A binder for this site on a Streptococcus DUF4176 domain-containing protein faces a mixed chemical problem. Greasy side chains lie among charged residues and loops, so it has to cover nonpolar surface without leaving polar groups buried and unpaired. The binder here is a nanobody, with residues numbered sequentially along each chain rather than by an antibody scheme. Every structure and binding effect described is a computational prediction, not a measurement.

Target sequence: MKQQLPIGSVVMVKGSSQPLMIVSQFPVTTLDGQTGYFDFGAVILPSGLTGKELIFFNKEDIERLVFVGYVDVTFQDLLQRYDELIADIPYPRLTVPERAGAADEA

Starting nanobody: QVQLVESGGGLVQAGGSLRLSCAASGNLSGAVDMGWYRQTPGSQRELVATINLRDGDYAGNTNYVDSVKGRFTISGDNAKNTVYLQMSSLKPEDTAVYYCNLLKYSRKYGGYLLYWGQGTQVTVSS

This is the structural model for those sequences.
């Protein structure tokens, strides 16, 4: 997946049984003492925003796109300026650990 | 799920001290970091201090934003699953709502799961 997804998009992350709804673009957090960003912050469905919890992941962590969220001119501008916006983030991109190898799935 | 309960905020004179507490409960498996953040009206929530967790041992590495170094100390109590922010030499500029957070890896959701507390107000009068 080469491009950012709009807010309200619903995805299935690899290895997860729960759908997630994207509610944040380029969220910044501190992980293991390093400040960085992920591509997406999301809430857990069906409950949605039930408290103060978000889940962070990247485009490469998505297994399936279930629903495409809200697309308007401001989102289309974000896509057009994606490389510029990413270059302006003063933090490294964080990653989610890869799942264990295929043997763990047997 | 994780619950975070902050306490210890209040009104204090400049030069004074406060100790904030954040008690974590629920499923803490996979916890990597806890931290304190603060927010003033009209601004984004900003980092204050973090503490790295190691197997639930609240004695990991700490980090601070420059404006609080030497004045604030983050620490943990493994027996209580609680993180503290000891604030000393308080300035009016430290006035904000202080939020605790916890970041954990979630195998269930396949990503990093961030929890926030409700926040506690710290007001520093001149």
């Amino acid at each position: 997946m080469k491009q950012q997804l709009p807010i309200g998009s619903v995805v299935m992350v690899k290895g997860s049984s729960q759908p997630l709804m994207i509610v944040s673009q380029f969220p910044v957090t501190t992980l293991d003492g390093q400040t960085g960003y992920f591509d997406f912050g999301a809430v857990i469905l069906p409950s949605g925003l039930t408290g103060k919890e978000l889940i962070f992941f990247n485009k490469e962590d998505i297994e399936r796109l279930v629903f495409v969220g809200y697309v308007d001119v401001t989102f289309q501008d974000l896509l057009q300026r994606y490389d510029e916006l990413i270059a302006d983030i003063p933090y490294p991109r964080l990653t989610v650990p890869e799942r264990a190898g295929a043997a763990d799935e047997a | 799920q994780v619950q975070l309960v902050e306490s210890g905020g209040g009104l204090v004179q400049a030069g004074g001290s406060l100790r904030l507490s954040c008690a974590a409960s629920g499923n803490l498996s996979g916890a990597v970091d806890m931290g304190w953040y603060r927010q003033t009206p009209g601004s984004q929530r900003e980092l204050v201090a973090t503490i790295n967790l190691r197997d639930g041992d609240y004695a990991g590495n700490t980090n601070y934003v420059d404006s609080v170094k030497g004045r604030f100390t983050i620490s943990g109590d493994n027996a209580k699953n609680t993180v503290y922010l000891q604030m000393s030499s308080l300035k009016p500029e430290d006035t904000a709502v202080y939020y605790c957070n916890l970041l954990k890896y979630s195998r269930k959701y396949g990503g990093y799961l961030l929890y926030w507390g409700q926040g506690t107000q710290v007001t520093v009068s001149s």

Each variant is built on the running best, initially this nanobody, and compared with it. All substitutions are in the binder.

## Variant 1: Y109->I

The binder's Y109, in CDR3, rests against target Q18, I44 and I55. Relative to the running best, Y109->I is predicted to make the interaction much weaker. No reliable pose emerges, so there are no new contacts to read. Isoleucine is greasy too, but it may lack the reach and flat face needed to span this patch. Y109 stays.

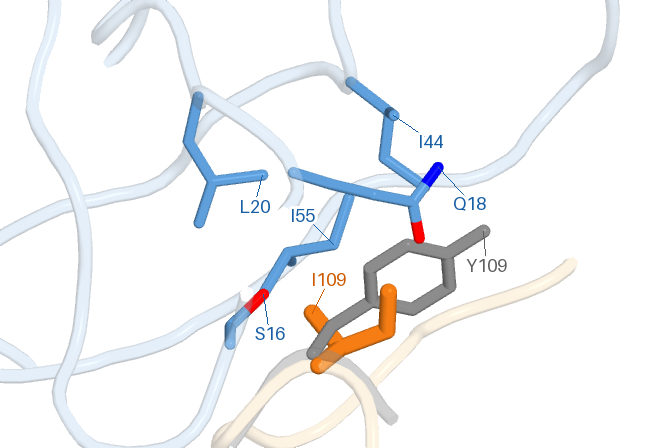
Y109->I near target Q18, I44 and I55, with the old side chain gray, the new one orange and the target's residues blue. These views use one predicted model apiece and draw its polar contacts as dashes; a bond that most other predictions lack is treated as absent in the text.

## Variant 2: D33->E

In CDR1, binder D33 lies against target L31 and D32 and hydrogen-bonds to the backbone of the latter. Per the model, D33->E lowers affinity sharply. The complex again has no trustworthy arrangement. Since glutamate keeps the charge and adds only a methylene, side-chain length is the likely issue. D33 stays.

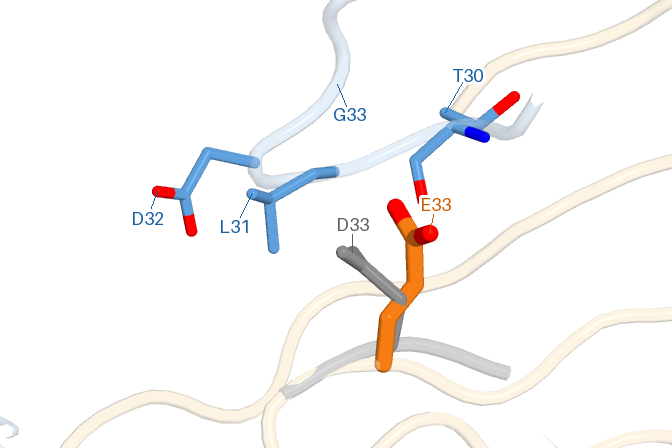
D33->E beside target T30, L31, D32 and G33.

## Variant 3: Y112->W

Binder Y112, in CDR3, sits among target L31, F38, V96 and P97, its backbone hydrogen-bonded to that of target F56. Given Y112->W, the variant is expected to surpass the running best in binding.

Tryptophan keeps those contacts, packs against F56 as well, and hydrogen-bonds to the backbone of target T95. Its larger ring probably fills the hydrophobic hollow better while offering an NH to a carbonyl. Elsewhere, binder R54 gains a salt bridge with target D32. W112 is carried forward.

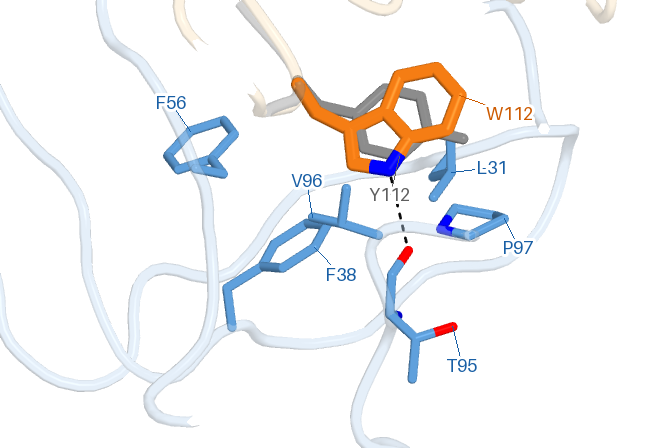
Y112->W among target L31, F38, F56, T95, V96 and P97.

## Variant 4: R107->H and Y115->Q

In CDR3, binder R107 leans on target E105, and Y115 on target E53. The affinity forecast for R107->H with Y115->Q is an improvement over the running best.

H107 only grazes target G15, while Q115 stays against E53 and hydrogen-bonds to the backbone of target K52. Binder K108 now meets target Q18, and framework W116 settles against K52. Glutamine may suit this polar stretch, but neither substitution can be credited separately. Both are carried forward.

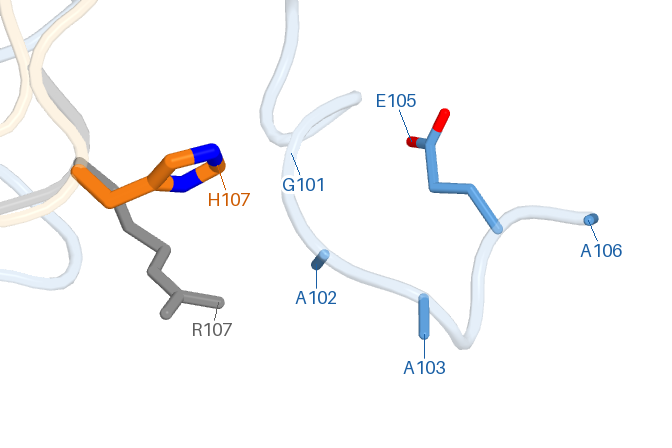
R107->H near target G101, A102, A103, E105 and A106.

## Variant 5: G111->L

Binder G111, in CDR3, just brushes target I55, F56 and V96. Relative to the running best, G111->L makes the modelled interaction much weaker.

Leucine does pack against target V13, I55, F57 and V96, and binder Y109 gains a hydrogen bond to target Q18. However, binder Y105 leaves V96, and K108 loses both Q18 and its backbone hydrogen bond to target S16. The added bulk probably displaces the loop, so G111 stays.

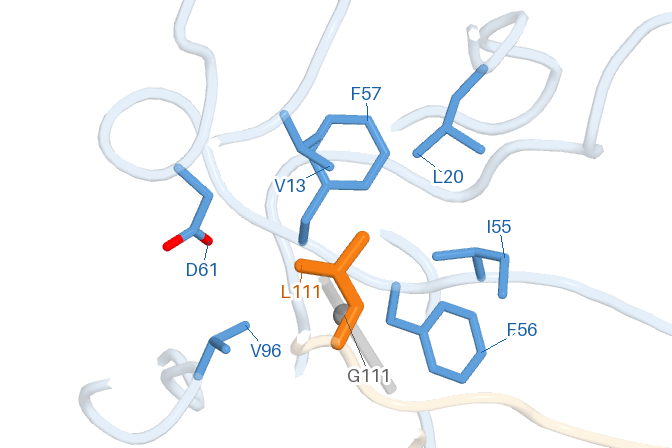
G111->L among target V13, I55, F56, F57 and V96.

## Variant 6: D33->G

Binder D33 now touches target L31 and D32 and hydrogen-bonds to the backbone of target D32 and G33. Per the model, D33->G probably lowers affinity. Glycine makes no lasting contact, and binder R54 loses its salt bridge. The likely cost is the missing carboxylate, a good acceptor for a loop's backbone NH groups. D33 stays.

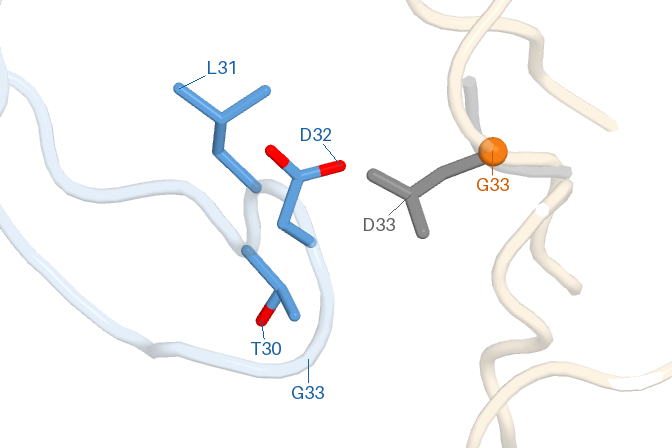
D33->G beside target T30, L31, D32 and G33.

## Variant 7: D33->E and L113->V

Binder D33 holds the backbone of target D32 and G33, while L113, in CDR3, lies across target E53 and I55. Given D33->E and L113->V, the variant is expected to fall far short of the running best in binding.

E33 keeps the backbone hydrogen bonds, but gives up packing and brings its negative charge close to target D32. V113 reaches only I55, and binder L103 loses target F56. Repulsion and poorer packing could both contribute. Neither substitution is kept.

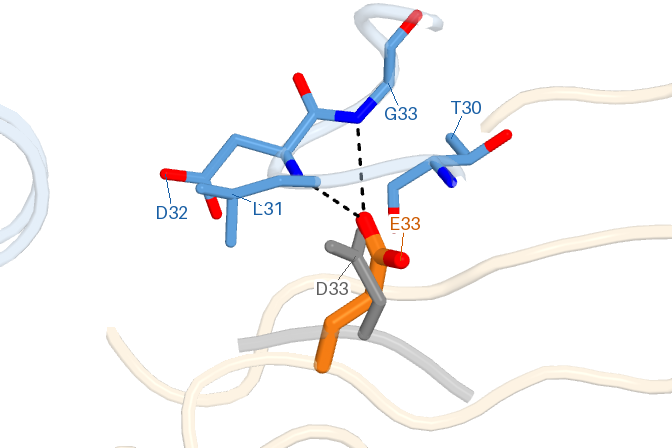
D33->E near target T30, L31, D32 and G33.

## Variant 8: H107->S and Q115->Y

Binder H107 skims target G15, while Q115 touches target E53 and hydrogen-bonds to the K52 backbone. For H107->S with Q115->Y, predicted affinity shows a steep decline from the running best.

S107 is just as peripheral. Y115 keeps E53 but lacks the hydrogen bond, binder W116 stops packing on K52, and binder D33 comes close to the like-charged target D32. This fits a preference for glutamine at 115, although the pairing again prevents proof. H107 and Q115 stay.

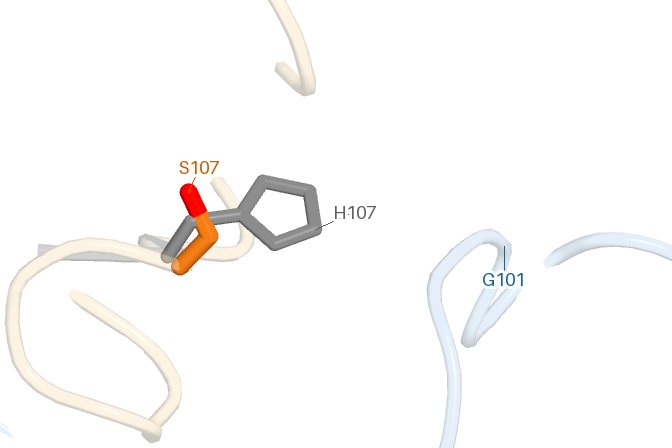
H107->S near target G101.

## Variant 9: L114->N

Binder L114, in CDR3, pairs its backbone with target L54 and rests its side chain on target F56. Relative to the running best, L114->N leaves the computed interaction far weaker.

Asparagine preserves the backbone bond and touches L54 and F56, but binder W112 loses its packing on F56. An amide is costly to strip of water, and these greasy neighbours probably offer little in return. L114 stays.

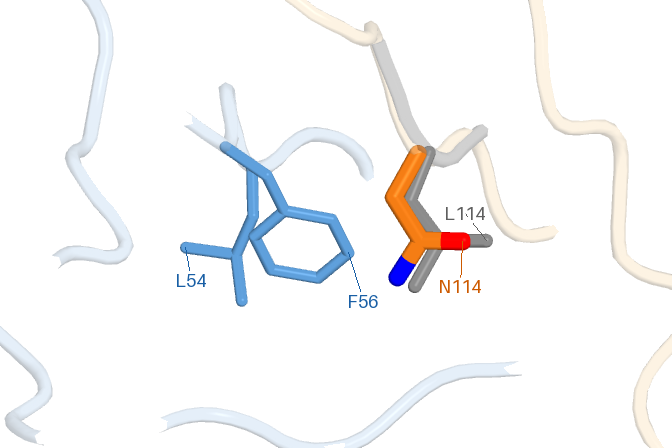
L114->N against target L54 and F56.

## Variant 10: W112->F and L114->I

Binder W112 fills the hollow formed by target L31, F38, F56, V96 and P97 and bonds to the T95 backbone, while L114 lies on F56. Per the model, W112->F with L114->I probably reduces affinity.

F112 loses V96, P97 and the T95 bond, whereas I114 keeps leucine's contacts. Binder V32 gains packing on L31, but binder L103, Y105 and K108 lose theirs on target F56, V96 and Q18, respectively. The smaller ring is a plausible cause, though isoleucine's branching may also matter. Neither substitution is kept.

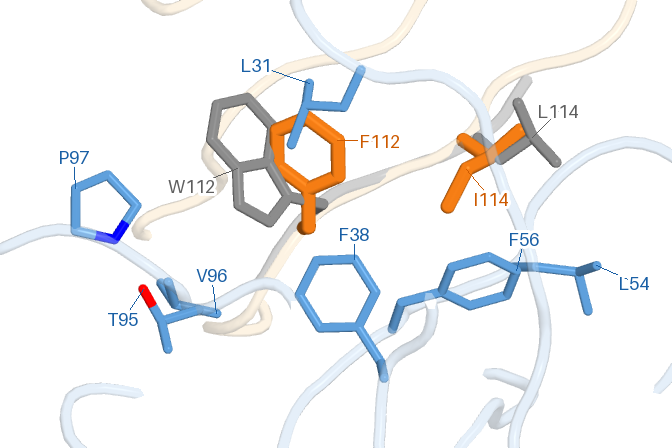
W112->F and L114->I near target L31, F38, L54, F56, T95, V96 and P97.

## Variant 11: D33->E and L103->I

Binder D33 grips the backbone of target D32 and G33, and L103, in CDR3, bridges target L31 and F56. Given D33->E and L103->I, the variant is expected to bind less well than the running best.

E33 again keeps the hydrogen bonds while crowding the charge of target D32. I103 touches only L31, and binder W112 also loses packing on F56. Either repulsion or looser packing could be responsible, and both substitutions are dropped.

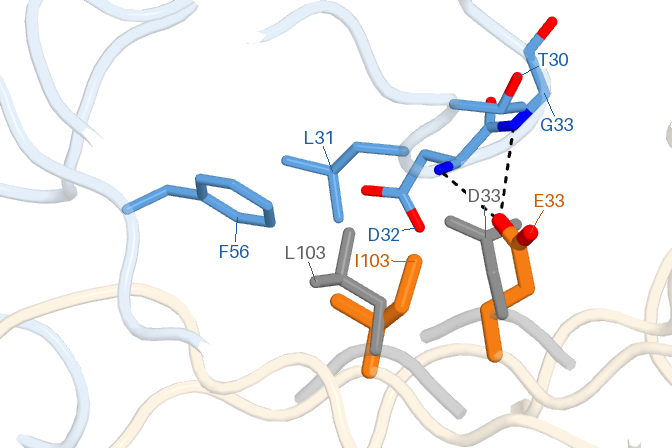
D33->E and L103->I near target L31, D32, G33 and F56.

## Variant 12: D33->K

Binder D33 sits against the acidic target D32, bonded to its backbone and that of G33. The affinity forecast for D33->K is a decline from the running best.

Lysine forms no salt bridge with D32 and bonds to the target T30 backbone instead. Binder N52 and R54 lose their polar links to D32, and K108 leaves target Q18. Matching the loop's backbone seems to matter more here than opposing its charge. D33 stays.

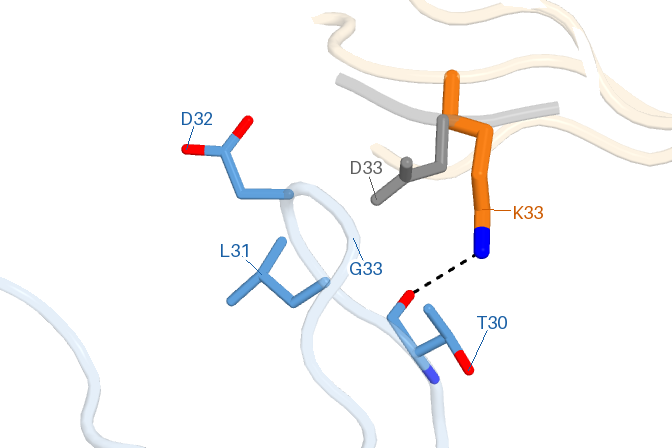
D33->K beside target T30, L31, D32 and G33.

## Variant 13: D33->W

Besides its backbone hydrogen bonds, binder D33 packs against target L31 and D32. Relative to the running best, D33->W is predicted to weaken the interaction greatly.

Tryptophan touches both residues and hydrogen-bonds to D32, but the bonds to the loop's backbone disappear. So do the polar links from binder N52 and R54 to D32, and from W112 to target T95. The ring is probably too bulky for a spot suited to a short acceptor. D33 stays.

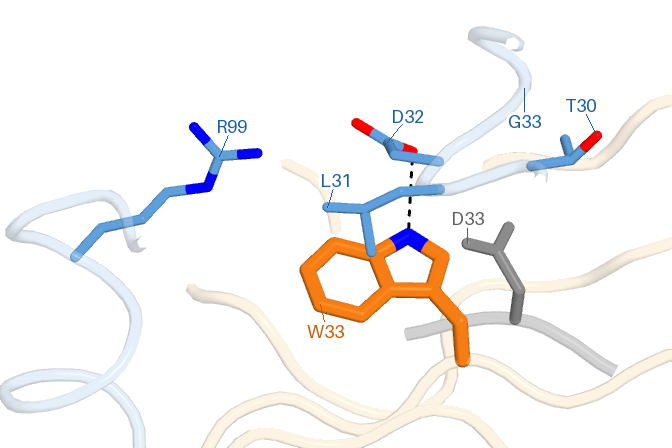
D33->W near target L31, D32, G33 and R99.

## Variant 14: L113->V

Binder L113 spans target E53 and I55. Per the model, L113->V on its own probably lowers affinity. Valine still touches both, but binder Q115 loses its hydrogen bond to the target K52 backbone. The contacts explain little, though a shorter, beta-branched side chain may cover this strand less well. L113 stays.

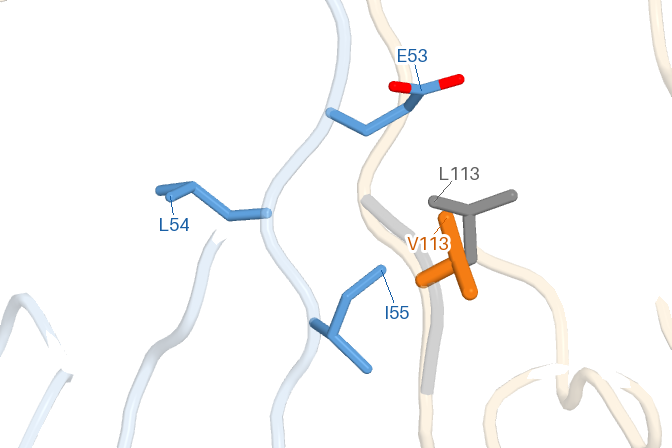
L113->V over target E53, L54 and I55.

## Variant 15: N52->T

Binder N52, in CDR2, touches target D32 and hydrogen-bonds to it. Given N52->T, the variant is expected to roughly equal the running best in binding.

Threonine keeps the packing without the hydrogen bond, and binder R54 loses its salt bridge. These links apparently add little, perhaps because water competes for them, so their loss alone is unlikely to explain the results at binder position 33. N52 stays.

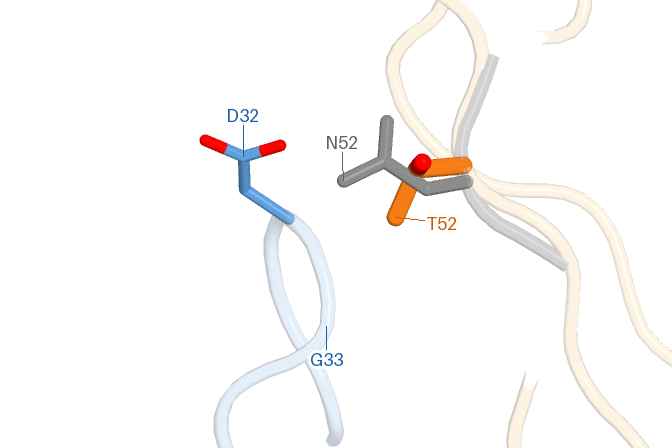
N52->T beside target D32 and G33.

## Variant 16: L113->H

Binder L113 covers a mixed pair, the acidic target E53 and the greasy I55. For L113->H, predicted affinity shows no real departure from the running best.

Histidine touches both and hydrogen-bonds to E53. Binder R45 gains a bond to the target G51 backbone and H107 meets target A103, while W112 loses packing on target F56 and Q115 loses K52 and E53. Gains and losses may cancel. Because the Q115 bond vanishes here too, valine's problem was more likely its shape. L113 stays.

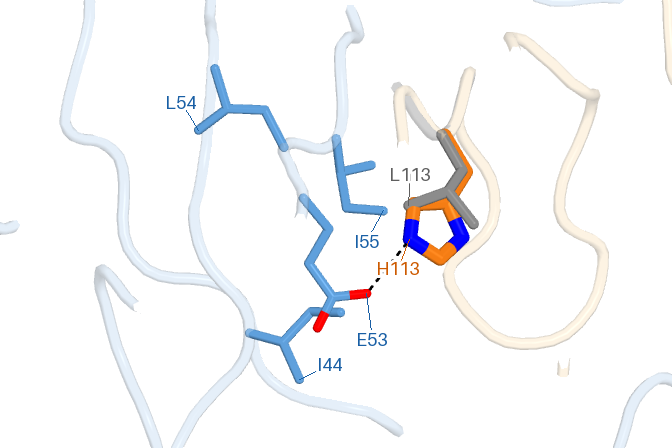
L113->H near target I44, E53, L54 and I55.

## Variant 17: V32->A

Binder V32, in CDR1, makes only glancing contact with target L31 and D32. Relative to the running best, V32->A makes the predicted interaction stronger.

Alanine touches them just as lightly. Framework N63 gains a hydrogen bond to the target G33 backbone, yet binder N52 loses its bond to target D32, Q115 loses K52 and E53, and binder D33 nears the like charge of D32. The contacts do not clearly explain the gain; a smaller side chain may let CDR1 settle better. A32 is carried forward.

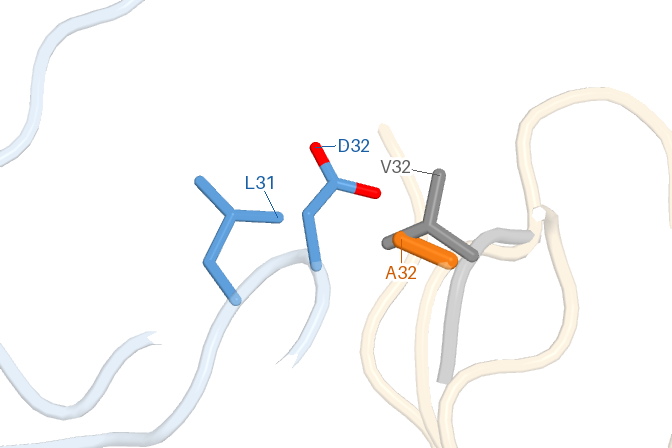
V32->A beside target L31 and D32.

## Variant 18: G110->A

Binder G110, in CDR3, lightly brushes target V13, K14, S16 and V96. Per the model, G110->A probably leaves affinity about where it was. Alanine rests against target G15, so there seems to be room for a methyl group but little reward for it. G110 stays.

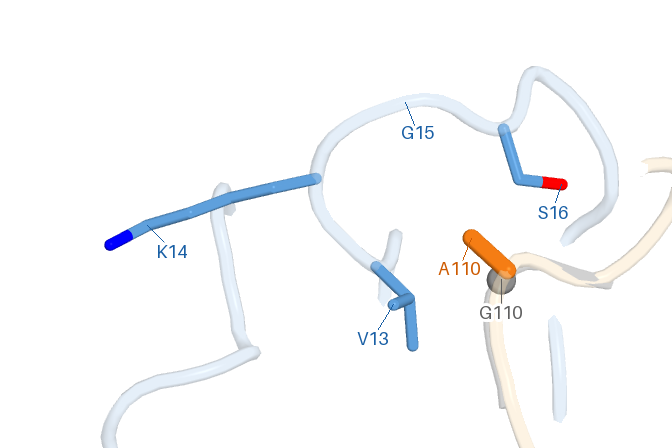
G110->A near target V13, K14, G15 and S16.

## What this target wants from a binder

The best design overall is variant 17, which carries V32->A, R107->H, Y112->W and Y115->Q and is predicted to bind far better than the starting nanobody.

Final sequence: QVQLVESGGGLVQAGGSLRLSCAASGNLSGAADMGWYRQTPGSQRELVATINLRDGDYAGNTNYVDSVKGRFTISGDNAKNTVYLQMSSLKPEDTAVYYCNLLKYSHKYGGWLLQWGQGTQVTVSS

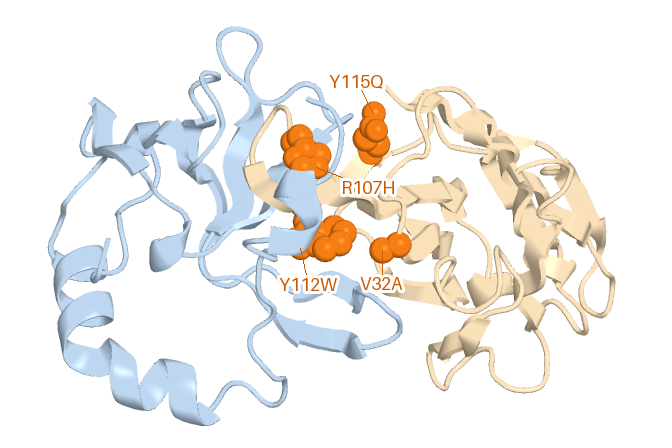
The whole final complex, with the target pale blue, the binder pale orange and the side chains that differ from the start as orange spheres.

The predictions favor an interface carried by CDR3, where the backbones of binder W112, L114 and the adjoining framework W116 pair with target F56, L54 and K52. Position 112 does best with tryptophan, which fills the hydrophobic hollow and bonds to the T95 backbone. Around it, the model favors tyrosine at 109, a greasy residue at 114 and leucine or histidine at 113, with L103 bridging target L31 and F56. H107 and Q115 are favored only as a pair; in the final complex H107 lies against target G101, A102 and D104, while Q115 has no steady contact.

In CDR1, the predictions favor a small alanine at 32 and aspartate at 33, which holds the backbone of target D32 and G33 despite the nearby like charge. Positions 52 and 110 tolerate the modest substitutions tried. The choices to avoid, by the same predictions, are glutamate, glycine, lysine or tryptophan at 33, isoleucine at 109, bulk at 111, valine at 113 and a polar amide at 114.